# Substitutions in a nanobody against a Sphingomonas DUF1036 protein

A helical histidine, flanked by nonpolar side chains, a tyrosine and an aspartate, marks this site on a DUF1036 domain-containing protein from Sphingomonas.

Target sequence: MRRVLTLAALSALGACNNSQPQQSQQPAIKVRSEEQKQLHQLDAFNLAIGLKHAIYDAGYTCKRITDAGFVGTWKNNEMWMAHCVYEKAPAVDWAIFAGPDGSAQVRNCKDITPESGLPACKIAQRPKGSFTDFK

Starting nanobody: QVQLVESGGGLVQAGDSLRLSCAASGLMSSLPLVGWFRQAPGREREFVASIRSSGKRHYGTDSVKGRFAISRDNAKNTMYLQMNSLKPEDTAVYYCAATSSPSVLAVYDYWGQGTQVTVSS

Predicted structure:
Amino acid sequence: MRRVLTLAALSALGACNNSQPQQSQQPAIKVRSEEQKQLHQLDAFNLAIGLKHAIYDAGYTCKRITDAGFVGTWKNNEMWMAHCVYEKAPAVDWAIFAGPDGSAQVRNCKDITPESGLPACKIAQRPKGSFTDFK
Amino acid sequence: QVQLVESGGGLVQAGDSLRLSCAASGLMSSLPLVGWFRQAPGREREFVASIRSSGKRHYGTDSVKGRFAISRDNAKNTMYLQMNSLKPEDTAVYYCAATSSPSVLAVYDYWGQGTQVTVSS
Repeated sequence: MRRVLTLAALSALGACNNSQPQQSQQPAIKVRSEEQKQLHQLDAFNLAIGLKHAIYDAGYTCKRITDAGFVGTWKNNEMWMAHCVYEKAPAVDWAIFAGPDGSAQVRNCKDITPESGLPACKIAQRPKGSFTDFK
Repeated sequence: QVQLVESGGGLVQAGDSLRLSCAASGLMSSLPLVGWFRQAPGREREFVASIRSSGKRHYGTDSVKGRFAISRDNAKNTMYLQMNSLKPEDTAVYYCAATSSPSVLAVYDYWGQGTQVTVSS
């Protein structure tokens, strides 16, 4: 039988073609979702609120944010950092990975090492305004 | 688009209870997140409590958690803040706020005008 089924084995060739999914032909870096764009437009007060809610939803606490900003991109996520200060505990730097769907993943920056492959927790861009000066 | 109106503020004594209400001009059930903020004179605006449409609640500090309770009644288009065991440091203008975005990175788009709460010792 010429069984074009053996052509199904030729589909294995197509499977080889599937090995290019990593060629960022899919969503490029310029495909920033509306949810991700919104964060870049916030002043310090509103950014701090958004980052605190992500931290709370992940089950952590943040008493007061005194510094925060955009760190960089990692895959389809945009990485933010918040410096949280507490009354009776050491300050914590939180990394917030904002997904294009409005989801967020939160990690302690102390757990982000060179071996993790994640961007270092270093703010590249800060919002306008002050995190502590609200009238 | 959405208007929020607070009510229920006033002058009370330390130890008293007070219930704030926030009425929404649109469907409360269409607001993924609603919350309360407060600001005392000369201080920064502070997060008090929030409640998601799922019913998940967050409170800003441990001193608020346990004394204050946030709730929402979608049938009445109203959110509430029950404040118990009030202290002079709870004196502030209280604002309700809401977001129309389902994002977990809450960005409050709508703000009320505020209601004064004054707690005398």

Every structure here is computed, and every gain, loss or neutral effect is an estimate from computation rather than a measurement. Numbering is sequential along each chain, not by an antibody scheme.

Initially, all three CDRs approach target His53. CDR2 also meets target Tyr56 and Asp57, CDR3 reaches a nonpolar pocket around target Leu51, and framework residues cover target Phe45 and Ile49. Each mutant is compared with its parent, the best design so far.

## L33N

With L33N, the modelled interface deteriorates sharply. Binder Leu33, in CDR1, only grazes target His53, yet the polar asparagine leaves the nanobody without a reliable placement. The parent is kept.

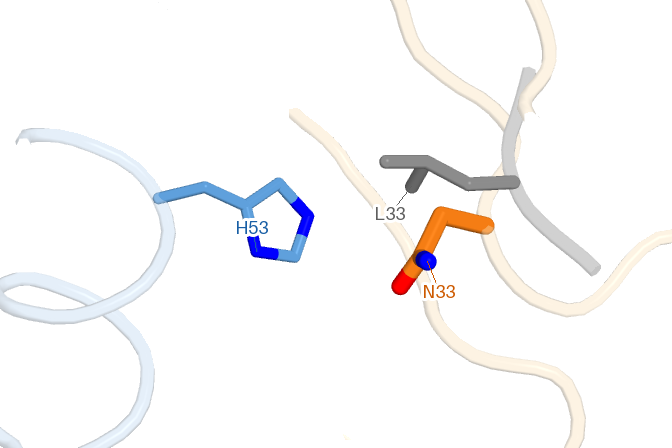
L33N near target His53, with the old side chain gray, the new one orange and target residues blue. In every panel, a dashed line is a polar contact in that particular model; the discussion ignores those that don't recur across predictions.

## L33V

L33V is expected to hurt greatly and is dropped. Valine is nonpolar but shorter than leucine, and again no dependable complex emerges. Hydrophobicity alone appears insufficient beside target His53.

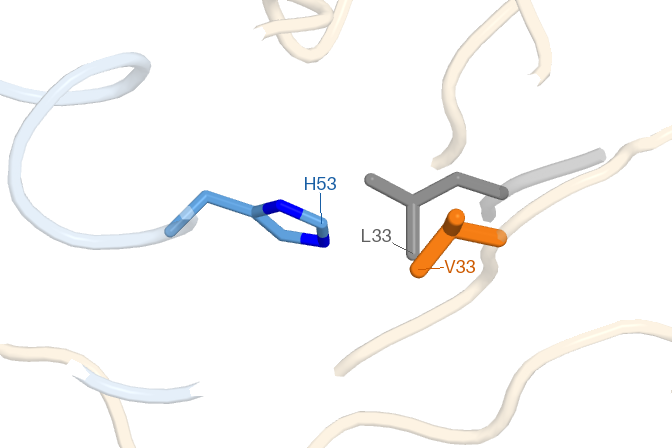
L33V beside target His53.

## V104A+V107I

The modelled interface improves with V104A+V107I, both in CDR3. Binder Ala104 keeps valine's backbone hydrogen bond to target Gly102. Binder Val107 rested against target Leu42, whereas the longer isoleucine also reaches target Gln38 and Leu39. That wider coverage may help, although the substitutions are not tested separately. Both are carried forward.

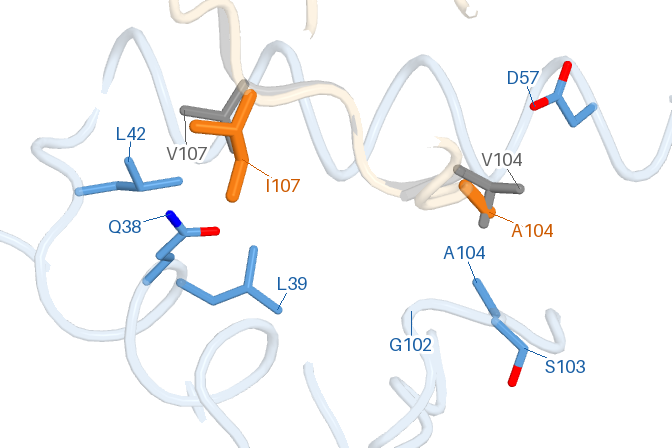
V104A+V107I with target Gln38, Leu39, Leu42 and Gly102.

## L105F

L105F makes the modelled interaction stronger and joins the parent. Binder Leu105 occupies the pocket formed by target Leu39, Gly50, Leu51, Ala54, Ala98 and Ala104. Phenylalanine retains these contacts and reaches target Ile96, suggesting that its larger ring fills the hydrophobic space more completely.

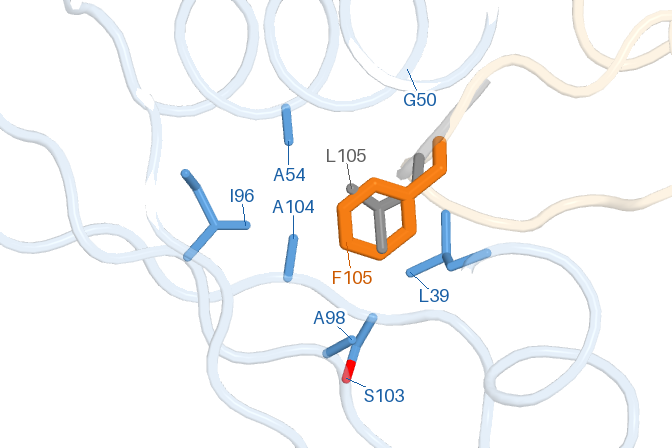
L105F among target Leu39, Ala54, Ile96 and Ala98.

## S30R

S30R leaves the modelled interface essentially unchanged and is not retained. Neither serine nor arginine at this CDR1 position touches the target consistently, so the added charge has no evident partner.

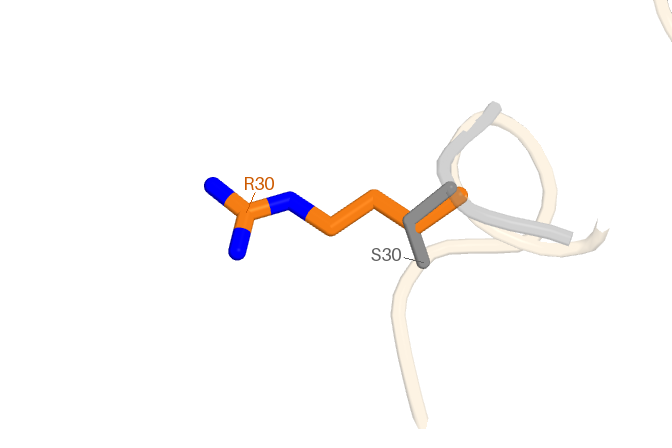
S30R, with no target residue close enough to draw.

## Y108S

The modelled interaction gets weaker with Y108S, so tyrosine stays. Binder Tyr108, in CDR3, lies against target Ile49, while the small serine makes no lasting contact. Binder Ala106 trades its packing against target His53 for a backbone hydrogen bond, and binder Ile107 leaves target Gln38. The ring probably both covers nonpolar surface and supports the loop.

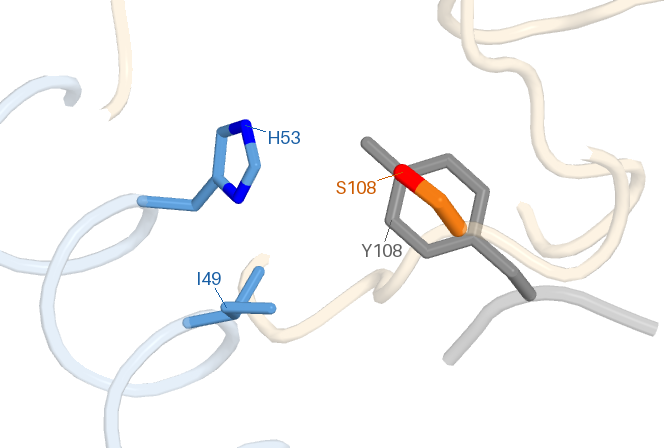
Y108S near target Ile49 and His53.

## L33F+S103N

L33F+S103N is expected to hurt severely and is discarded. In the parent, binder Leu33 skims target His53, and binder Ser103 hydrogen-bonds to the backbone of target Gly102. The mutant cannot be placed with confidence. The earlier sensitivity of position 33 makes phenylalanine a suspect, but asparagine could also contribute.

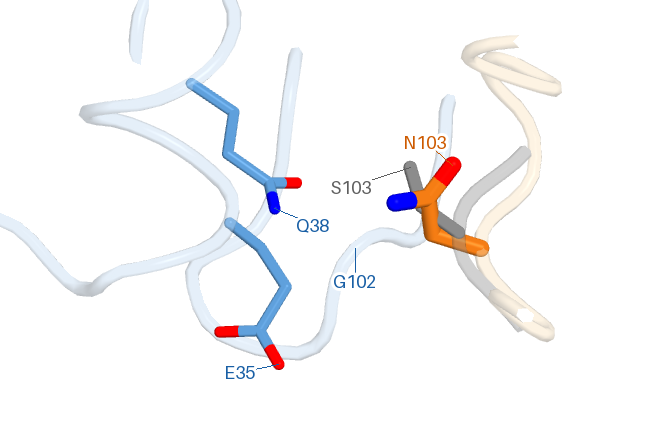
S103N with target Glu35, Gln38 and Gly102.

## H58Y

H58Y is expected to be about neutral, and the parent stands. In CDR2, tyrosine preserves histidine's contact with target Tyr56, touches target His53 and hydrogen-bonds to target Asp57. Binder Lys56 shifts its hydrogen bond from the backbone of target Asp57 to that of Tyr56. The extra contacts bring no clear benefit.

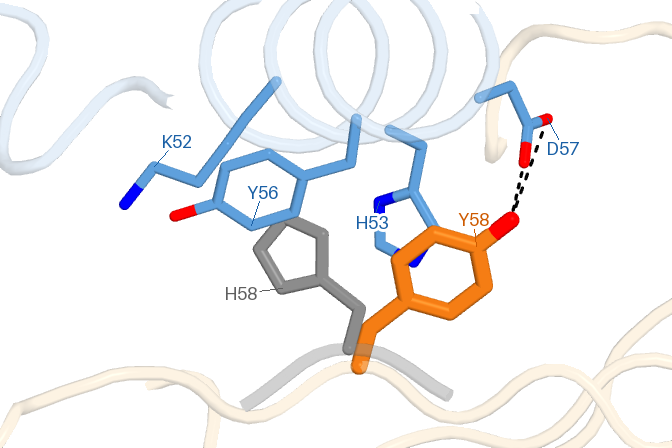
H58Y with target His53, Tyr56 and Asp57.

## A104L+A106G

The modelled interface deteriorates with A104L+A106G, and neither is kept. Leucine at binder position 104 preserves the backbone bond to target Gly102 and the contact with target Ser103, but loses that with target Ala104. Binder Ala106 presses against target His53, whereas glycine only brushes it and its neighbors. Added bulk, the missing methyl group or a more flexible loop could be responsible.

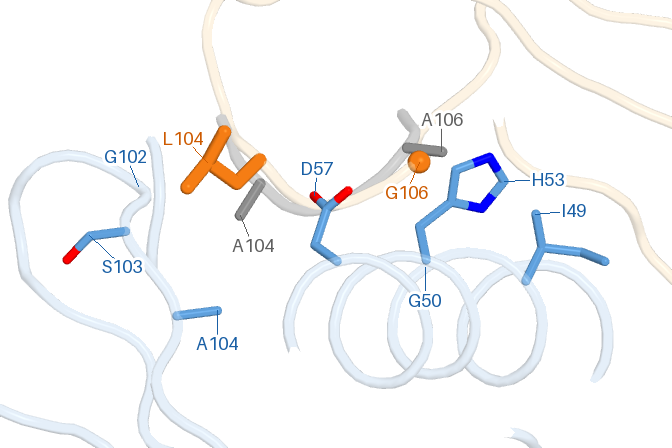
A104L+A106G near target His53, Gly102, Ser103 and Ala104.

## L33I+A106S

L33I+A106S is expected to help and becomes the parent. Binder Ile33 sits against target His53, which leucine scarcely reached. Binder Ser106 replaces alanine's nonpolar contact with backbone and side-chain hydrogen bonds to the same histidine. The imidazole ring suits both kinds of partner, offering a flat face and polar nitrogens.

Elsewhere, binder Ala104 gains a backbone bond to target Ala54, and binder Glu44 and Asp62 gain contacts with target Asp133 and Glu87, respectively. Binder Phe47 and Ser50 release target His53, and binder Lys56 loses its bond to the backbone of target Asp57. This mutant alone cannot apportion the credit.

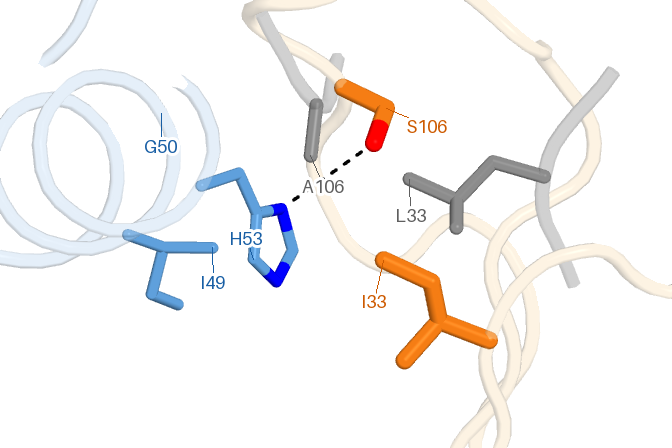
L33I+A106S around target Ile49, Gly50 and His53.

## H58D

With H58D, the modelled interaction gets stronger, and aspartate is carried forward. It keeps histidine's contact with target Tyr56 and adds salt bridges to target Lys52 and Lys63. Binder Asp62 gives up its own bridge to that Lys63, while binder Lys56 settles against target Tyr56. A negative charge between the lysines plausibly supplies what tyrosine could not.

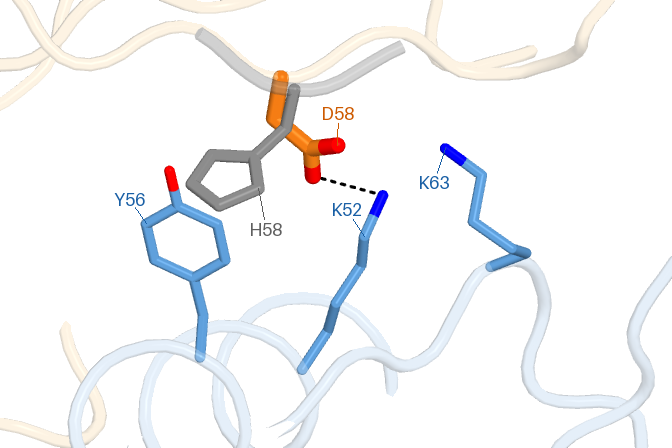
H58D with target Lys52, Tyr56 and Lys63.

## A104D

A104D greatly weakens the modelled interaction and is rejected. The nanobody shifts, and the backbone of binder residue 104 pairs with target Gly102 instead of Ala54. Aspartate touches target Ser103 and hydrogen-bonds to the backbone of target Ala104. However, binder Ile33, Lys56 and Asp58 lose their respective contacts with target His53, Tyr56 and Lys63. Repulsion from nearby target Asp57 may contribute.

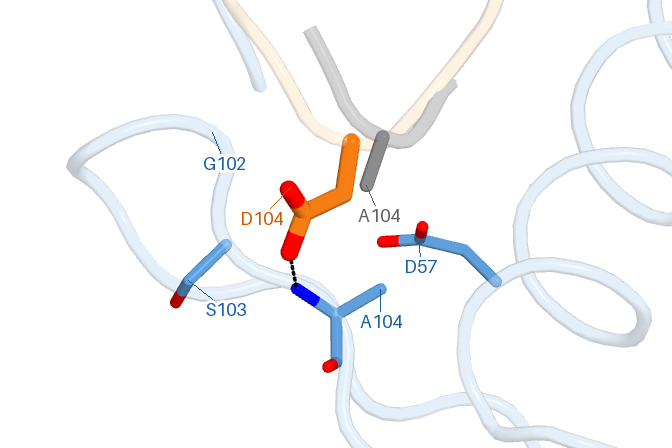
A104D near target Asp57, Gly102, Ser103 and Ala104.

## I33L

The modelled interface deteriorates markedly with the reversion I33L, so isoleucine remains. Leucine still contacts target His53, but binder Ser106 loses its side-chain hydrogen bond to that residue. This isolates a contribution from isoleucine in the present parent. Its particular length and branching may position the histidine for serine, as the shorter, similarly branched valine fared poorly earlier.

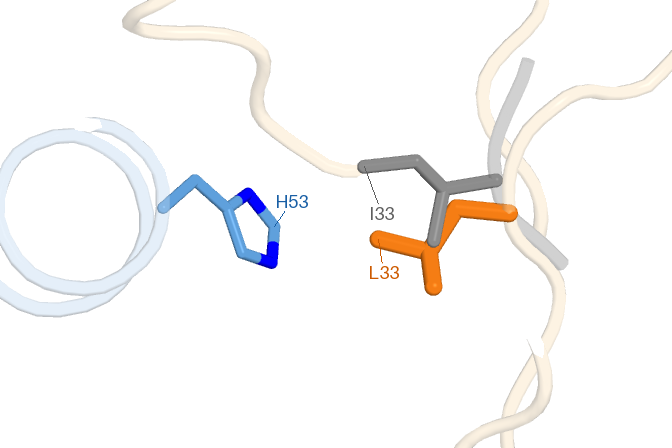
I33L beside target His53.

## Y59R

Y59R is expected to hurt substantially and is not adopted. Binder Tyr59, in CDR2, hydrogen-bonds through its backbone to target Lys63, whereas arginine merely brushes target Tyr56. CDR3 gains some contacts, but binder Ile33 leaves target His53, binder Lys56 leaves target Tyr56, and binder Asp58 loses its bridge to target Lys63. Tyrosine may hold the backbone in place, and a positive charge may be unwelcome near the target lysines.

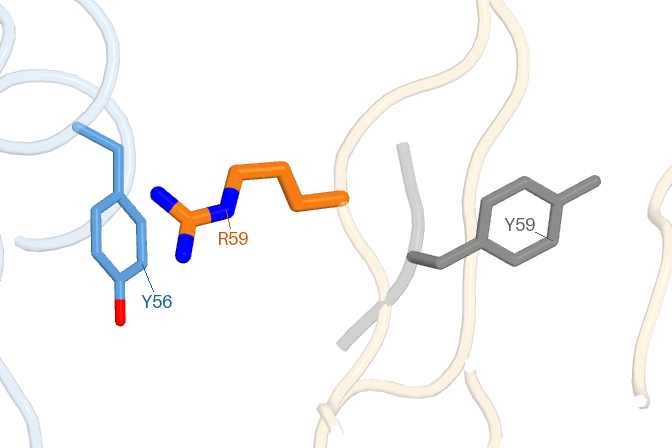
Y59R near target Tyr56, with the old binder laid onto the new pose.

## R57F

The modelled interaction holds roughly steady with R57F, and arginine is retained. Binder Arg57, in CDR2, makes a backbone hydrogen bond to target Tyr56, which phenylalanine only grazes. Binder Glu44 gains a contact with target Thr132. The side chain at binder position 57 seems to matter little.

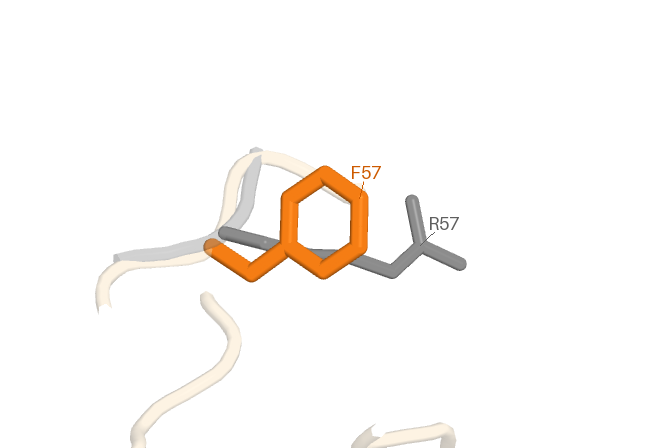
R57F, with no target residue near enough to be shown.

## R52M+A104H

R52M+A104H makes the modelled interaction weaker and is set aside. In CDR2, methionine keeps binder Arg52's contact with target Tyr56 but cannot form its salt bridge to target Asp57. Binder His104 retains the backbone bond to target Ala54, hydrogen-bonds to target Asp57 and touches target Ser103 and Ala104. Binder Phe105 loses contact with target Gly102. Either the missing charge or crowding in CDR3 could explain the decline.

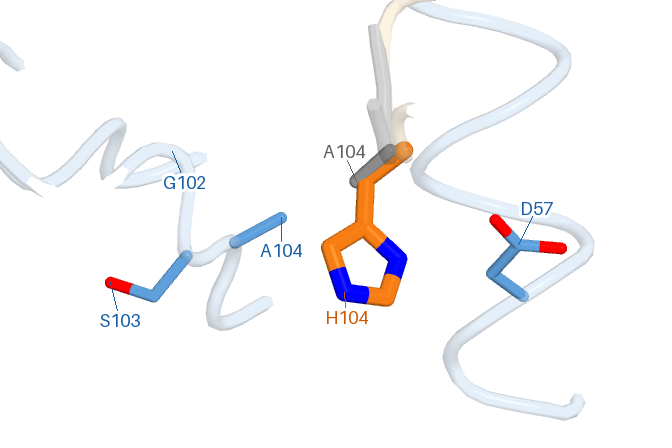
A104H with target Asp57, Gly102, Ser103 and Ala104.

## What the target favors

The best design carries L33I+H58D+V104A+L105F+A106S+V107I. Its interface is predicted with confidence and is far better in the model than the starting one.

Final nanobody: QVQLVESGGGLVQAGDSLRLSCAASGLMSSLPIVGWFRQAPGREREFVASIRSSGKRDYGTDSVKGRFAISRDNAKNTMYLQMNSLKPEDTAVYYCAATSSPSAFSIYDYWGQGTQVTVSS

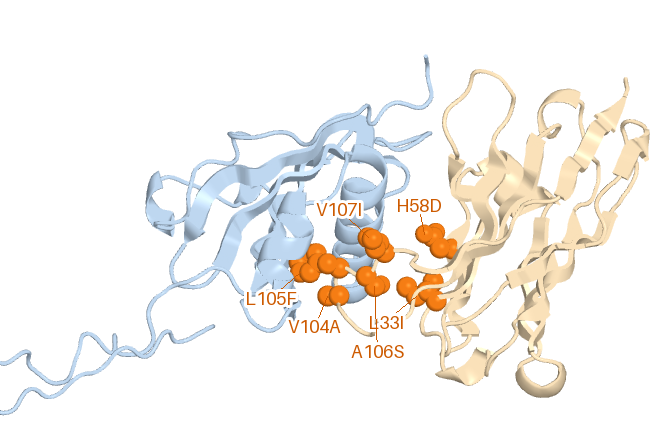
The final complex, with the target pale blue, the binder pale orange and side chains that differ from the start as orange spheres.

The predictions favor surrounding target His53 with isoleucine at binder position 33 and a small hydrogen-bonding partner, serine, at 106. The target pocket around Leu51 and Ile96 suits phenylalanine at binder position 105. Binder Ile107, Tyr108, Phe37 and Trp111 provide nonpolar cover over target Leu42, Phe45 and Ile49. In CDR2, the models favor complementary charges, with binder Asp58 facing target Lys52 and Lys63, and binder Arg52 facing target Asp57.

They disfavor replacing binder Ile33, shrinking Tyr108 to serine or exchanging Tyr59 for arginine. Binder position 104 appears best left small and uncharged, although only aspartate is tested there alone. The substitutions tried at binder positions 30 and 57 offer no predicted gain.